The starting design is an 82-residue, three-helix minibinder against a GRIP domain-containing protein from Saliceae. Every structure and binding effect described here is computed, and none has been measured.

Target sequence: MKRIRADMVKINEGQERIRAGQKEVREKFEEISIETAKLKEETNIISKQSAANQVRLDLMFQIVKARSENDAPKDAALTQILRALIFGEAEPELKQAPSGEARTRLIN

Starting binder: ETRKELDKILLEALDKFLEILDKNPGNPSPQKEFKEKIKELKEAFEKVDDGDGETEKALKLVNKLKKLNAKLKKEAEKKKKS

The two are predicted to dock like this:
């Protein structure tokens, strides 16, 4: 009789310890998940920057090659593409901007 | 149109490239080396602006920049694994 009540208290204390441990594991897992998502986002940003840099560097290589081959039309075309990529804009809205230039849009 | 005009556009693009790199987060050490190589490339182009002598130096610098860019990507991927 008295032993049954003491055993019920021990069982309840053990259940509370299990619940506290489960809560701690869930909290640590959530922390790891948040840090993992943050690292994944940072890695995606760096990967996108690296891809953009690769395109810019490939264009610079081709521009220098075109200049070494005295291919002025190719040099000019490639140089304007590089300018557009690095400034990341459609056309600059400056007062001397050439309007109506058929330099065209790549819509993203 | 003239080669000098194209050189000015390229130098302005390199300056903008440095501005973009300054604003972006990243590992300071490899990004600093990358920015230094871009400055060297800009100097090489400034000399070519008056003459034709630096084409091979510019190509070599561009290739080094490609390698540094790949290194930056690998270092970012390595941090993701830890």
């Amino acid at each position: 009789m008295k032993r049954i009540r003491a055993d019920m208290v021990k069982i309840n204390e053990g259940q509370e310890r299990i619940r506290a441990g489960q809560k701690e594991v869930r909290e640590k897992f959530e922390e790891i998940s948040i840090e993992t998502a943050k690292l994944k986002e940072e890695t995606n940003i760096i990967s996108k920057q690296s891809a953009a840099n690769q395109v810019r560097l490939d264009l610079m290589f081709q521009i220098v090659k075109a200049r070494s081959e005295n291919d002025a039309p190719k040099d000019a075309a490639l140089t304007q593409i590089l300018r557009a990529l690095i400034f990341g804009e459609a056309e600059p809205e400056l007062k001397q901007a050439p309007s109506g230039e058929a330099r065209t849009r790549l819509i993203n | 149109e003239t080669r000098k005009e194209l050189d000015k556009i390229l130098l302005e693009a390199l300056d903008k490239f440095l501005e973009i790199l300054d604003k972006n987060p990243g590992n300071p050490s490899p990004q600093k080396e990358f920015k230094e190589k871009i400055k060297e490339l800009k100097e090489a182009f400034e000399k070519v602006d008056d003459g034709d002598g630096e084409t091979e130096k510019a190509l070599k610098l561009v290739n080094k920049l490609k390698k540094l860019n790949a290194k930056l990507k690998k270092e970012a991927e390595k941090k993701k694994k830890s």

Binder helices 1 and 3 form most of the interface. On helix 1, Leu10, Ala13, Leu14 and Phe17 meet hydrophobic target residues including Met60, Ile63 and Leu82. On helix 3, Leu59, Val62 and Leu65 cover target Leu57, Phe61 and Val64. Helix 2 adds Phe34 and Phe45. Each candidate is compared with the reference, the best design so far. Residues belong to the binder unless marked as the target's.

## Candidate 1

What do p.Leu10Ile, p.Asn24Phe and p.Asn69Arg do to the starting design?

Result: Computed binding goes down, and the binder cannot be placed reliably. Loop residue Asn24 originally hydrogen-bonds to target Gln49, and Asn69 to target Ser50 and Asn53. Phenylalanine cannot make such bonds and arginine may be too long, but neither is tested alone.

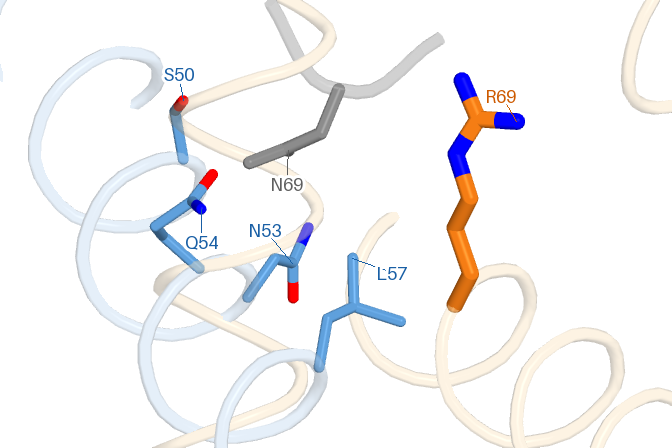
The p.Asn69Arg variant is laid onto the earlier pose near target Ser50 and Asn53, with the old side chain gray, the new orange and target residues blue. Only one of the repeated predictions is pictured each time, with dashes for its possible hydrogen bonds; some don't hold up in repeat predictions, and the text doesn't count them.

## Candidate 2

How does the design fare with p.Leu6Lys, p.Asp7Glu and p.Asn24Glu?

Result: It underperforms in silico. In the reference, Leu6 lies against target Asp75, Ala76 and Thr79, and Asp7 forms a salt bridge with target Arg67. The new pose is too uncertain to show what becomes of either contact.

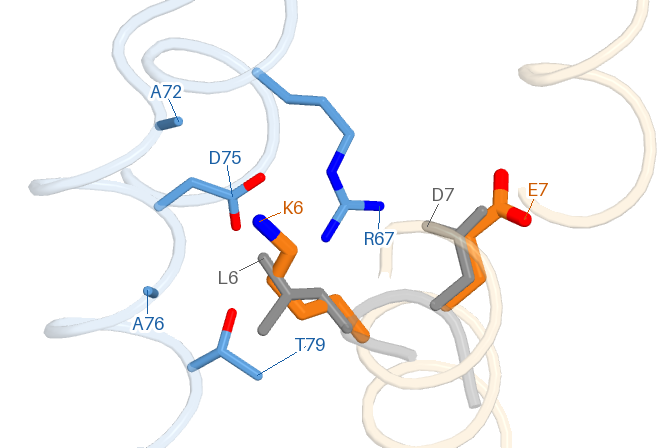
Mutations p.Leu6Lys and p.Asp7Glu appear with target Arg67, Asp75 and Thr79.

## Candidate 3

What follows from p.Asp7Asn, p.Lys16Gln, p.Ile20Asp and p.Asn24His?

Result: Predicted affinity rises, and this becomes the reference. Position 20 trades hydrophobic contact with target Ile86 for a salt bridge to target Arg56, a plausible source of the gain. Asn7 holds target Arg67 by a hydrogen bond instead of a salt bridge, Gln16 keeps target Ile86 but leaves Phe87, and His24 rests on target Ile45 and Gln49.

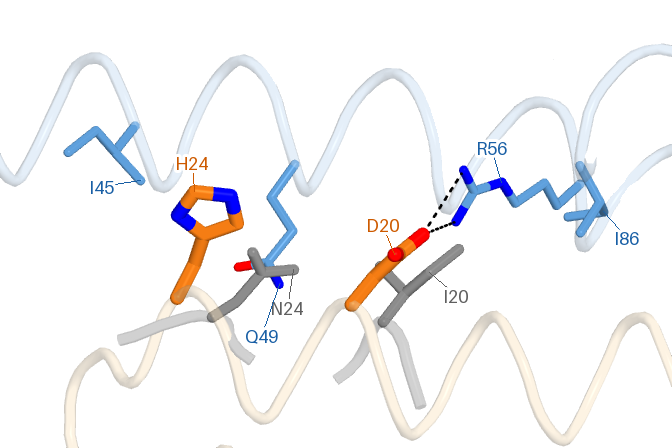
Mutations p.Asn24His and p.Ile20Asp appear with target Ile45, Gln49, Arg56 and Ile86.

## Candidate 4

Do p.Leu6Glu, p.Gly26Leu and p.Thr55Gln change the prediction?

Result: Computed binding holds level, so the reference stays. Glu6 gains a salt bridge to target Arg67 but sits near the negative target Asp75, effects that may cancel. Leu26 only grazes the target, and position 55 shifts from target Val64 and Ser68 to Arg67.

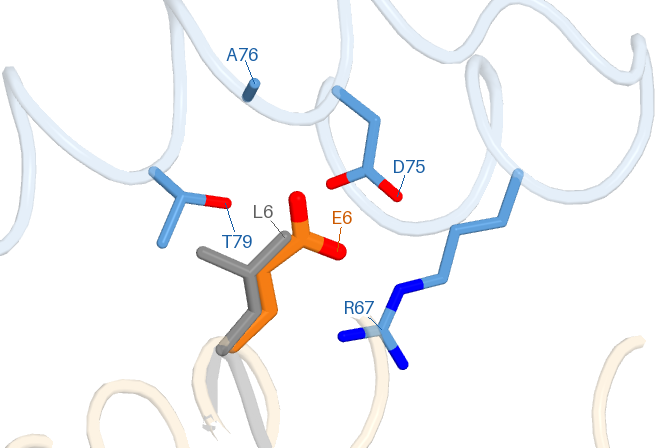
Mutation p.Leu6Glu appears with target Arg67 and Asp75, the old binder laid onto the new pose.

## Candidate 5

What happens with p.Leu6Trp, p.Asn7Glu, p.Gln16Met and p.Leu21Ser?

Result: Predicted affinity falls sharply, leaving no dependable model. Tryptophan may crowd the site beside target Ala76 and Thr79. Leu21 has no regular target contact, so serine there might instead disturb the binder's fold.

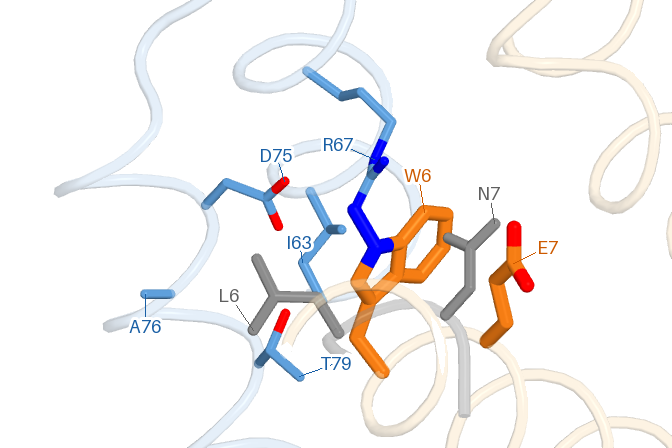
Mutations p.Leu6Trp and p.Asn7Glu appear with target Arg67, Ala76 and Thr79.

## Candidate 6

How do p.Leu6Ile, p.Phe45Tyr and p.Leu65Val compare?

Result: The candidate is predicted to bind much more weakly, and its placement is unresolved. In the reference, Phe45 meets target Val64 and Leu65 meets target Leu57. An added hydroxyl or a shorter side chain could spoil these nonpolar contacts.

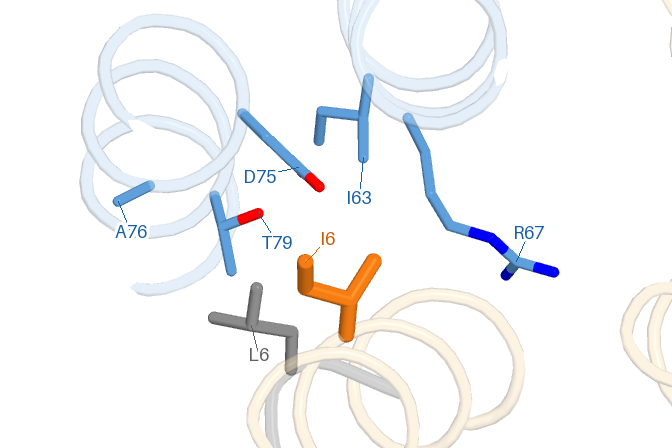
Mutation p.Leu6Ile appears with target Asp75, Ala76 and Thr79.

## Candidate 7

What is the effect of p.Arg3Phe, p.Phe17Val and p.Phe34Leu?

Result: Computed binding drops steeply, with no trustworthy pose. Phe17 spans target Asn53, Arg56 and Leu57 in the reference, and Phe34 also touches target Leu57. Shrinking both probably leaves that patch poorly covered.

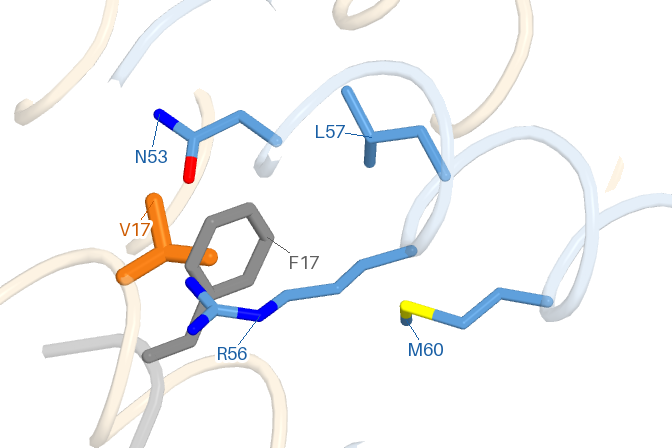
Mutation p.Phe17Val appears with target Asn53, Arg56 and Leu57.

## Candidate 8

Where do p.Gln16Arg, p.Leu41Glu and p.Lys73Phe leave the design?

Result: Predicted affinity falls. Arg16 forms a salt bridge with target Glu89 but approaches the positive target Arg56. Phe73 keeps the contact with target Ser50. Glu41 stays off the interface, where its charge may unsettle helix 2, whose Phe45 loses target Val64.

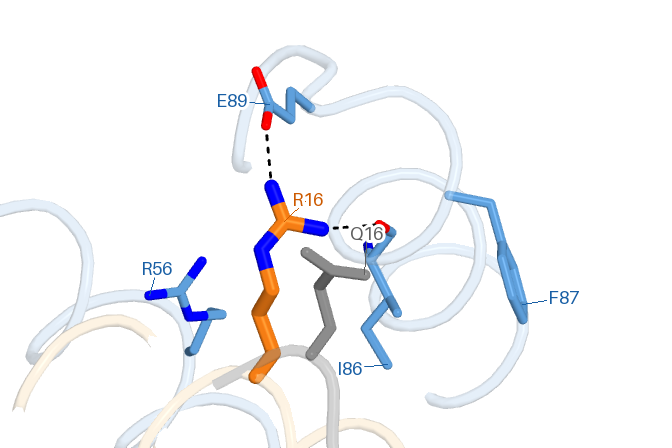
Mutation p.Gln16Arg appears with target Arg56, Ile86 and Glu89.

## Candidate 9

What comes of p.Leu6Met, p.Phe17Lys and p.Gln31Asn?

Result: The design underperforms badly in silico, and its docking is uncertain. Lys17 would bring positive charge beside target Arg56 and the nonpolar target Leu57, making it a reasonable suspect.

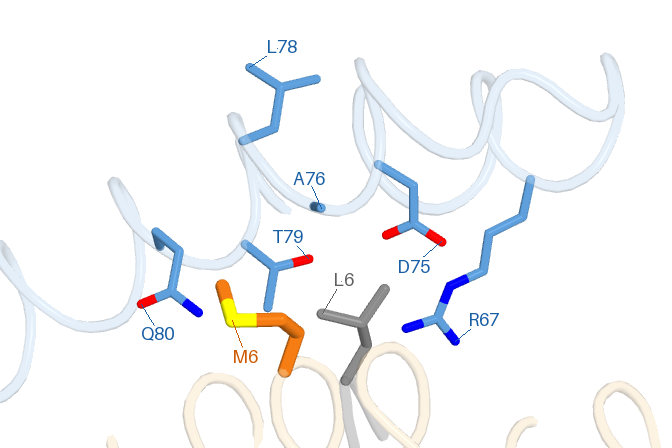
The p.Leu6Met variant is laid onto the earlier pose near target Asp75, Ala76 and Thr79.

## Candidate 10

How does the prediction respond to p.Phe17Met, p.Thr55Gln and p.Lys80Leu?

Result: Computed binding goes up, and the candidate becomes the reference. Flexible, nonpolar Met17 keeps target Asn53, Arg56 and Leu57. Leu80 extends the reach of helix 3 from target Thr43 to Lys40 and Asn44, possibly helped by removing a like charge. Gln55 makes only faint contact.

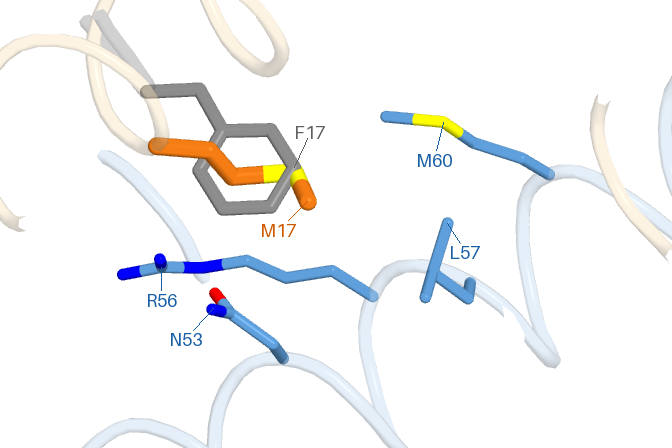
Mutation p.Phe17Met appears with target Asn53, Arg56 and Leu57.

## Candidate 11

What do p.Ile9Gln, p.Asn69His and p.Leu80Gln bring?

Result: Predicted affinity plunges, and no pose is credible. Polar glutamines replace Ile9, which lay against target Thr79 and Arg83, and Leu80. Histidine may also fail to reproduce Asn69's hydrogen bond to the backbone of target Ser50.

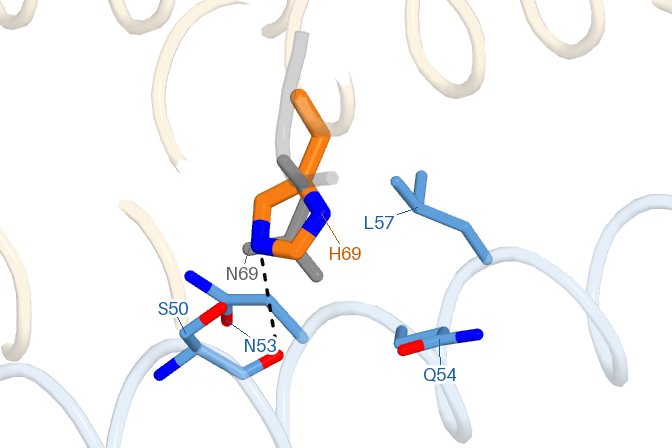
Mutation p.Asn69His appears with target Ser50, Asn53 and Leu57.

## Candidate 12

What happens under p.Leu6His, p.Asp20Glu and p.Lys66Gly?

Result: Computed binding is essentially unchanged, and the reference stands. His6 adds a hydrogen bond to target Asp75, and Glu20 preserves the salt bridge to target Arg56. Gly66 gives up the bridge to target Asp58, which is therefore either dispensable or compensated.

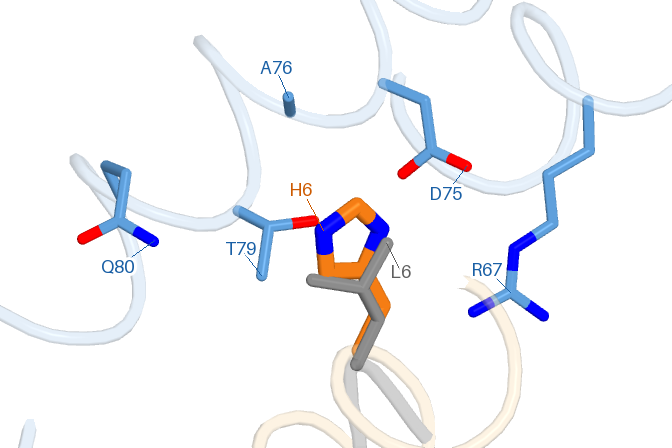
Mutation p.Leu6His appears with target Asp75, Ala76 and Thr79.

## Candidate 13

How do p.Phe45Trp, p.Leu65Met and p.Lys66Tyr fare?

Result: Much weaker binding is predicted, without a reliable structure. The larger rings may crowd target Val64 and Leu57. Since Gly66 was tolerated, losing the salt bridge to target Asp58 seems an insufficient explanation.

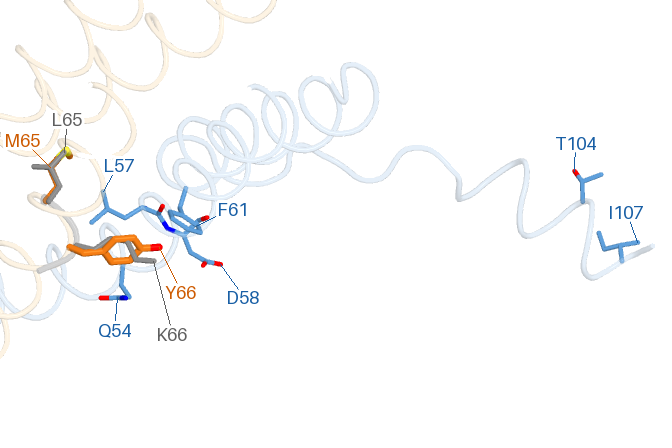
Mutations p.Lys66Tyr and p.Leu65Met appear with target Leu57, Asp58 and Phe61.

## Candidate 14

What follows from p.Ala13Leu, p.Leu14Ile and p.Met17Thr, all on helix 1?

Result: Computed binding goes far down. Thr17 hydrogen-bonds to target Arg56 but abandons target Asn53 and Leu57. Ile14 keeps target Met60. Leu13 adds target Arg83 and Phe87 to its contacts, yet its bulk may wedge the helices apart.

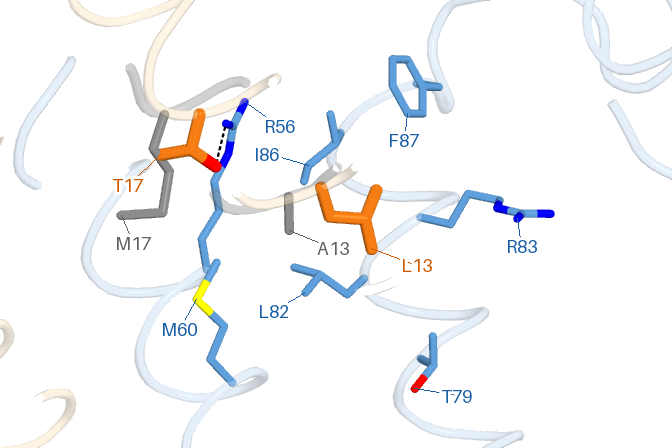
Mutations p.Ala13Leu and p.Met17Thr appear with target Arg56, Leu82 and Ile86, the old binder laid onto the new pose.

## Candidate 15

What effect do p.Phe34Gln, p.Lys73Gln and p.Leu80Phe have?

Result: The candidate underperforms in silico. Gln34 lets go of target Leu57 and Phe80 loses target Lys40, while Gln73 adds target Ala51. Reduced hydrophobic packing, at the interface or within the binder, may be responsible.

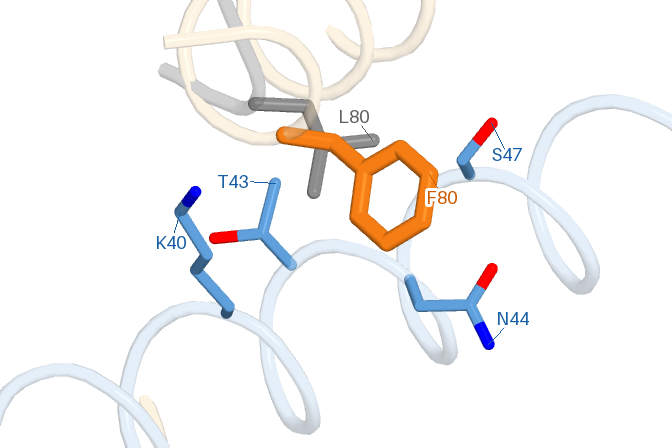
Mutation p.Leu80Phe appears with target Lys40, Thr43 and Asn44.

## Candidate 16

Do p.Asp20Thr, p.Leu65Ile and p.Ala76Met shift the outcome?

Result: Predicted affinity stays about the same, as does the reference. Thr20 forfeits the salt bridge to target Arg56, while Met76 spreads from target Ser47 onto Thr43 and Ile46, perhaps offsetting the loss. Ile65 retains target Leu57.

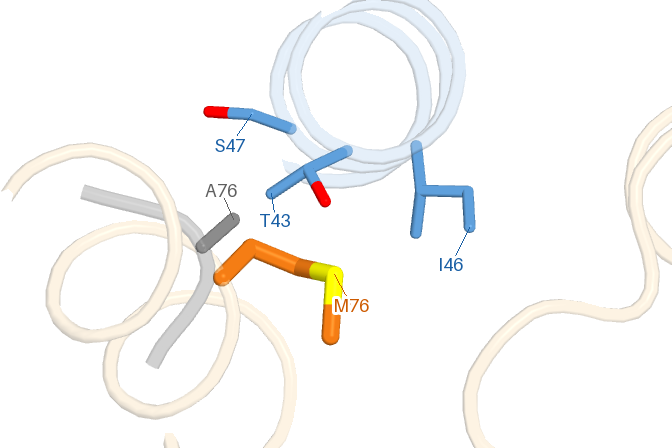
Mutation p.Ala76Met appears with target Thr43, Ile46 and Ser47.

## Candidate 17

What do p.Leu10Gly, p.Ala13Gly, p.Leu59Phe and p.Glu77Gln produce?

Result: This design is predicted to bind far more weakly. The glycines lose firm contact with target Ile63, Leu82 and Ile86, and may destabilize helix 1. Phe59 adds target Lys65, apparently without compensating, and Gln77 stays clear of the target.

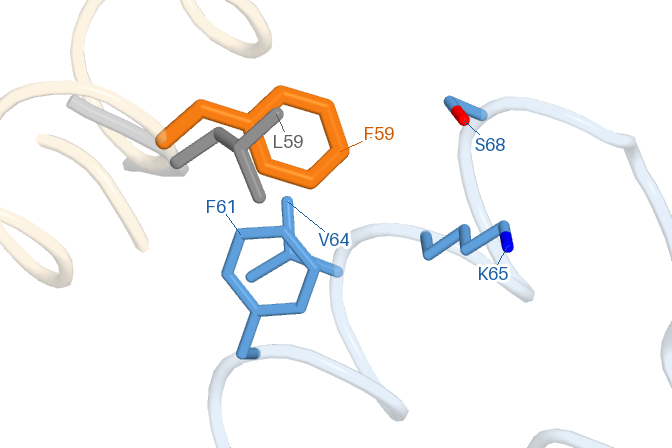
Mutation p.Leu59Phe appears with target Phe61, Val64 and Lys65.

## Candidate 18

How do p.Ile9Val, p.Gln55Lys and p.Lys66Arg compare?

Result: Computed binding hardly moves, so the reference is kept. Val9 retains target Thr79 and Arg83 and adds Leu82, while Lys55 remains peripheral. Arg66 keeps the bridge to target Asp58 and reaches target Phe61, with no net benefit from the set.

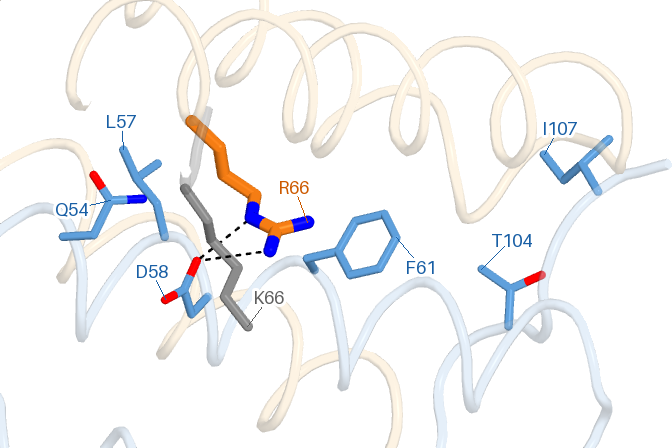
Mutation p.Lys66Arg appears with target Leu57, Asp58 and Phe61.

## Candidate 19

What happens with p.Leu6Met, p.Glu12Arg and p.Gln31Ser?

Result: The candidate outperforms the reference in silico and replaces it. The mutated sites explain little: Met6 keeps leucine's partners, Arg12 only brushes target Ile86 and Phe87, and Ser31 makes no lasting contact. Elsewhere, Glu1 gains a salt bridge to target Arg83 and His24 a hydrogen bond to target Glu42, while Phe34 leaves target Leu57. Met6's presence here points to the other mutations behind candidate 9's decline.

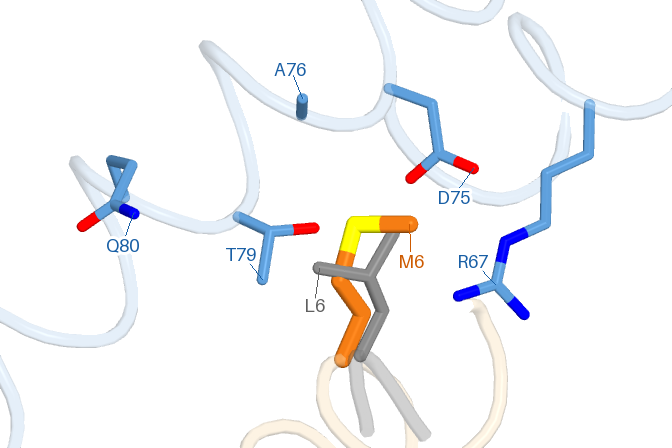
Mutation p.Leu6Met appears with target Asp75, Ala76 and Thr79.

## What the predictions favor

Candidate 19 is the best overall, combining the mutations of candidates 3, 10 and 19. Its modelled interface is well defined, and it is predicted to bind far more tightly than the start.

Final binder: ETRKEMNKILLRALDQMLEDLDKHPGNPSPSKEFKEKIKELKEAFEKVDDGDGEQEKALKLVNKLKKLNAKLKKEAEKKLKS

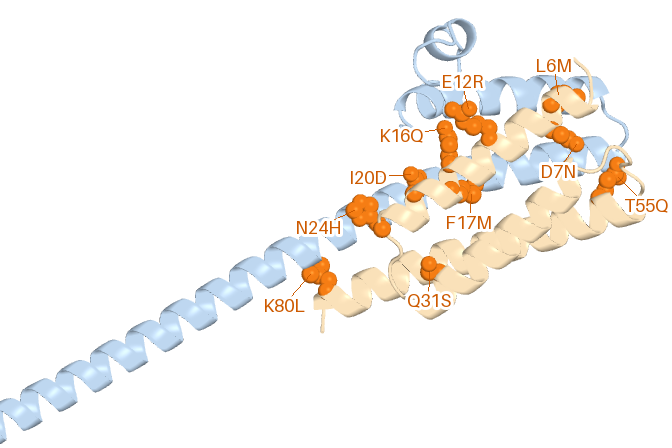
The final complex shows the target in pale blue, the binder in pale orange and side chains that differ from the start as orange spheres.

Because mutations come in groups, preferences at single positions are inferences. The predictions favor a hydrophobic center: Ile or Val at 9, Leu at 10 and 14, and small Ala at 13, facing target Met60, Ile63, Leu82 and Ile86. Position 17 suits Met or Phe, large enough to reach target Leu57. Phe45, Leu59, Val62 and Leu or Ile at 65 cover target Leu57, Phe61 and Val64, with Leu80 near target Thr43.

Around this center, they favor an acid at 20 for target Arg56, Asn7 for target Arg67, His24 for target Glu42 and Asn69 for target Ser50. Positions 6, 55 and 66 accept more variety. They disfavor glycines in the middle of helix 1, short or charged residues at 17, larger rings at 45, and positive charge close to target Arg56.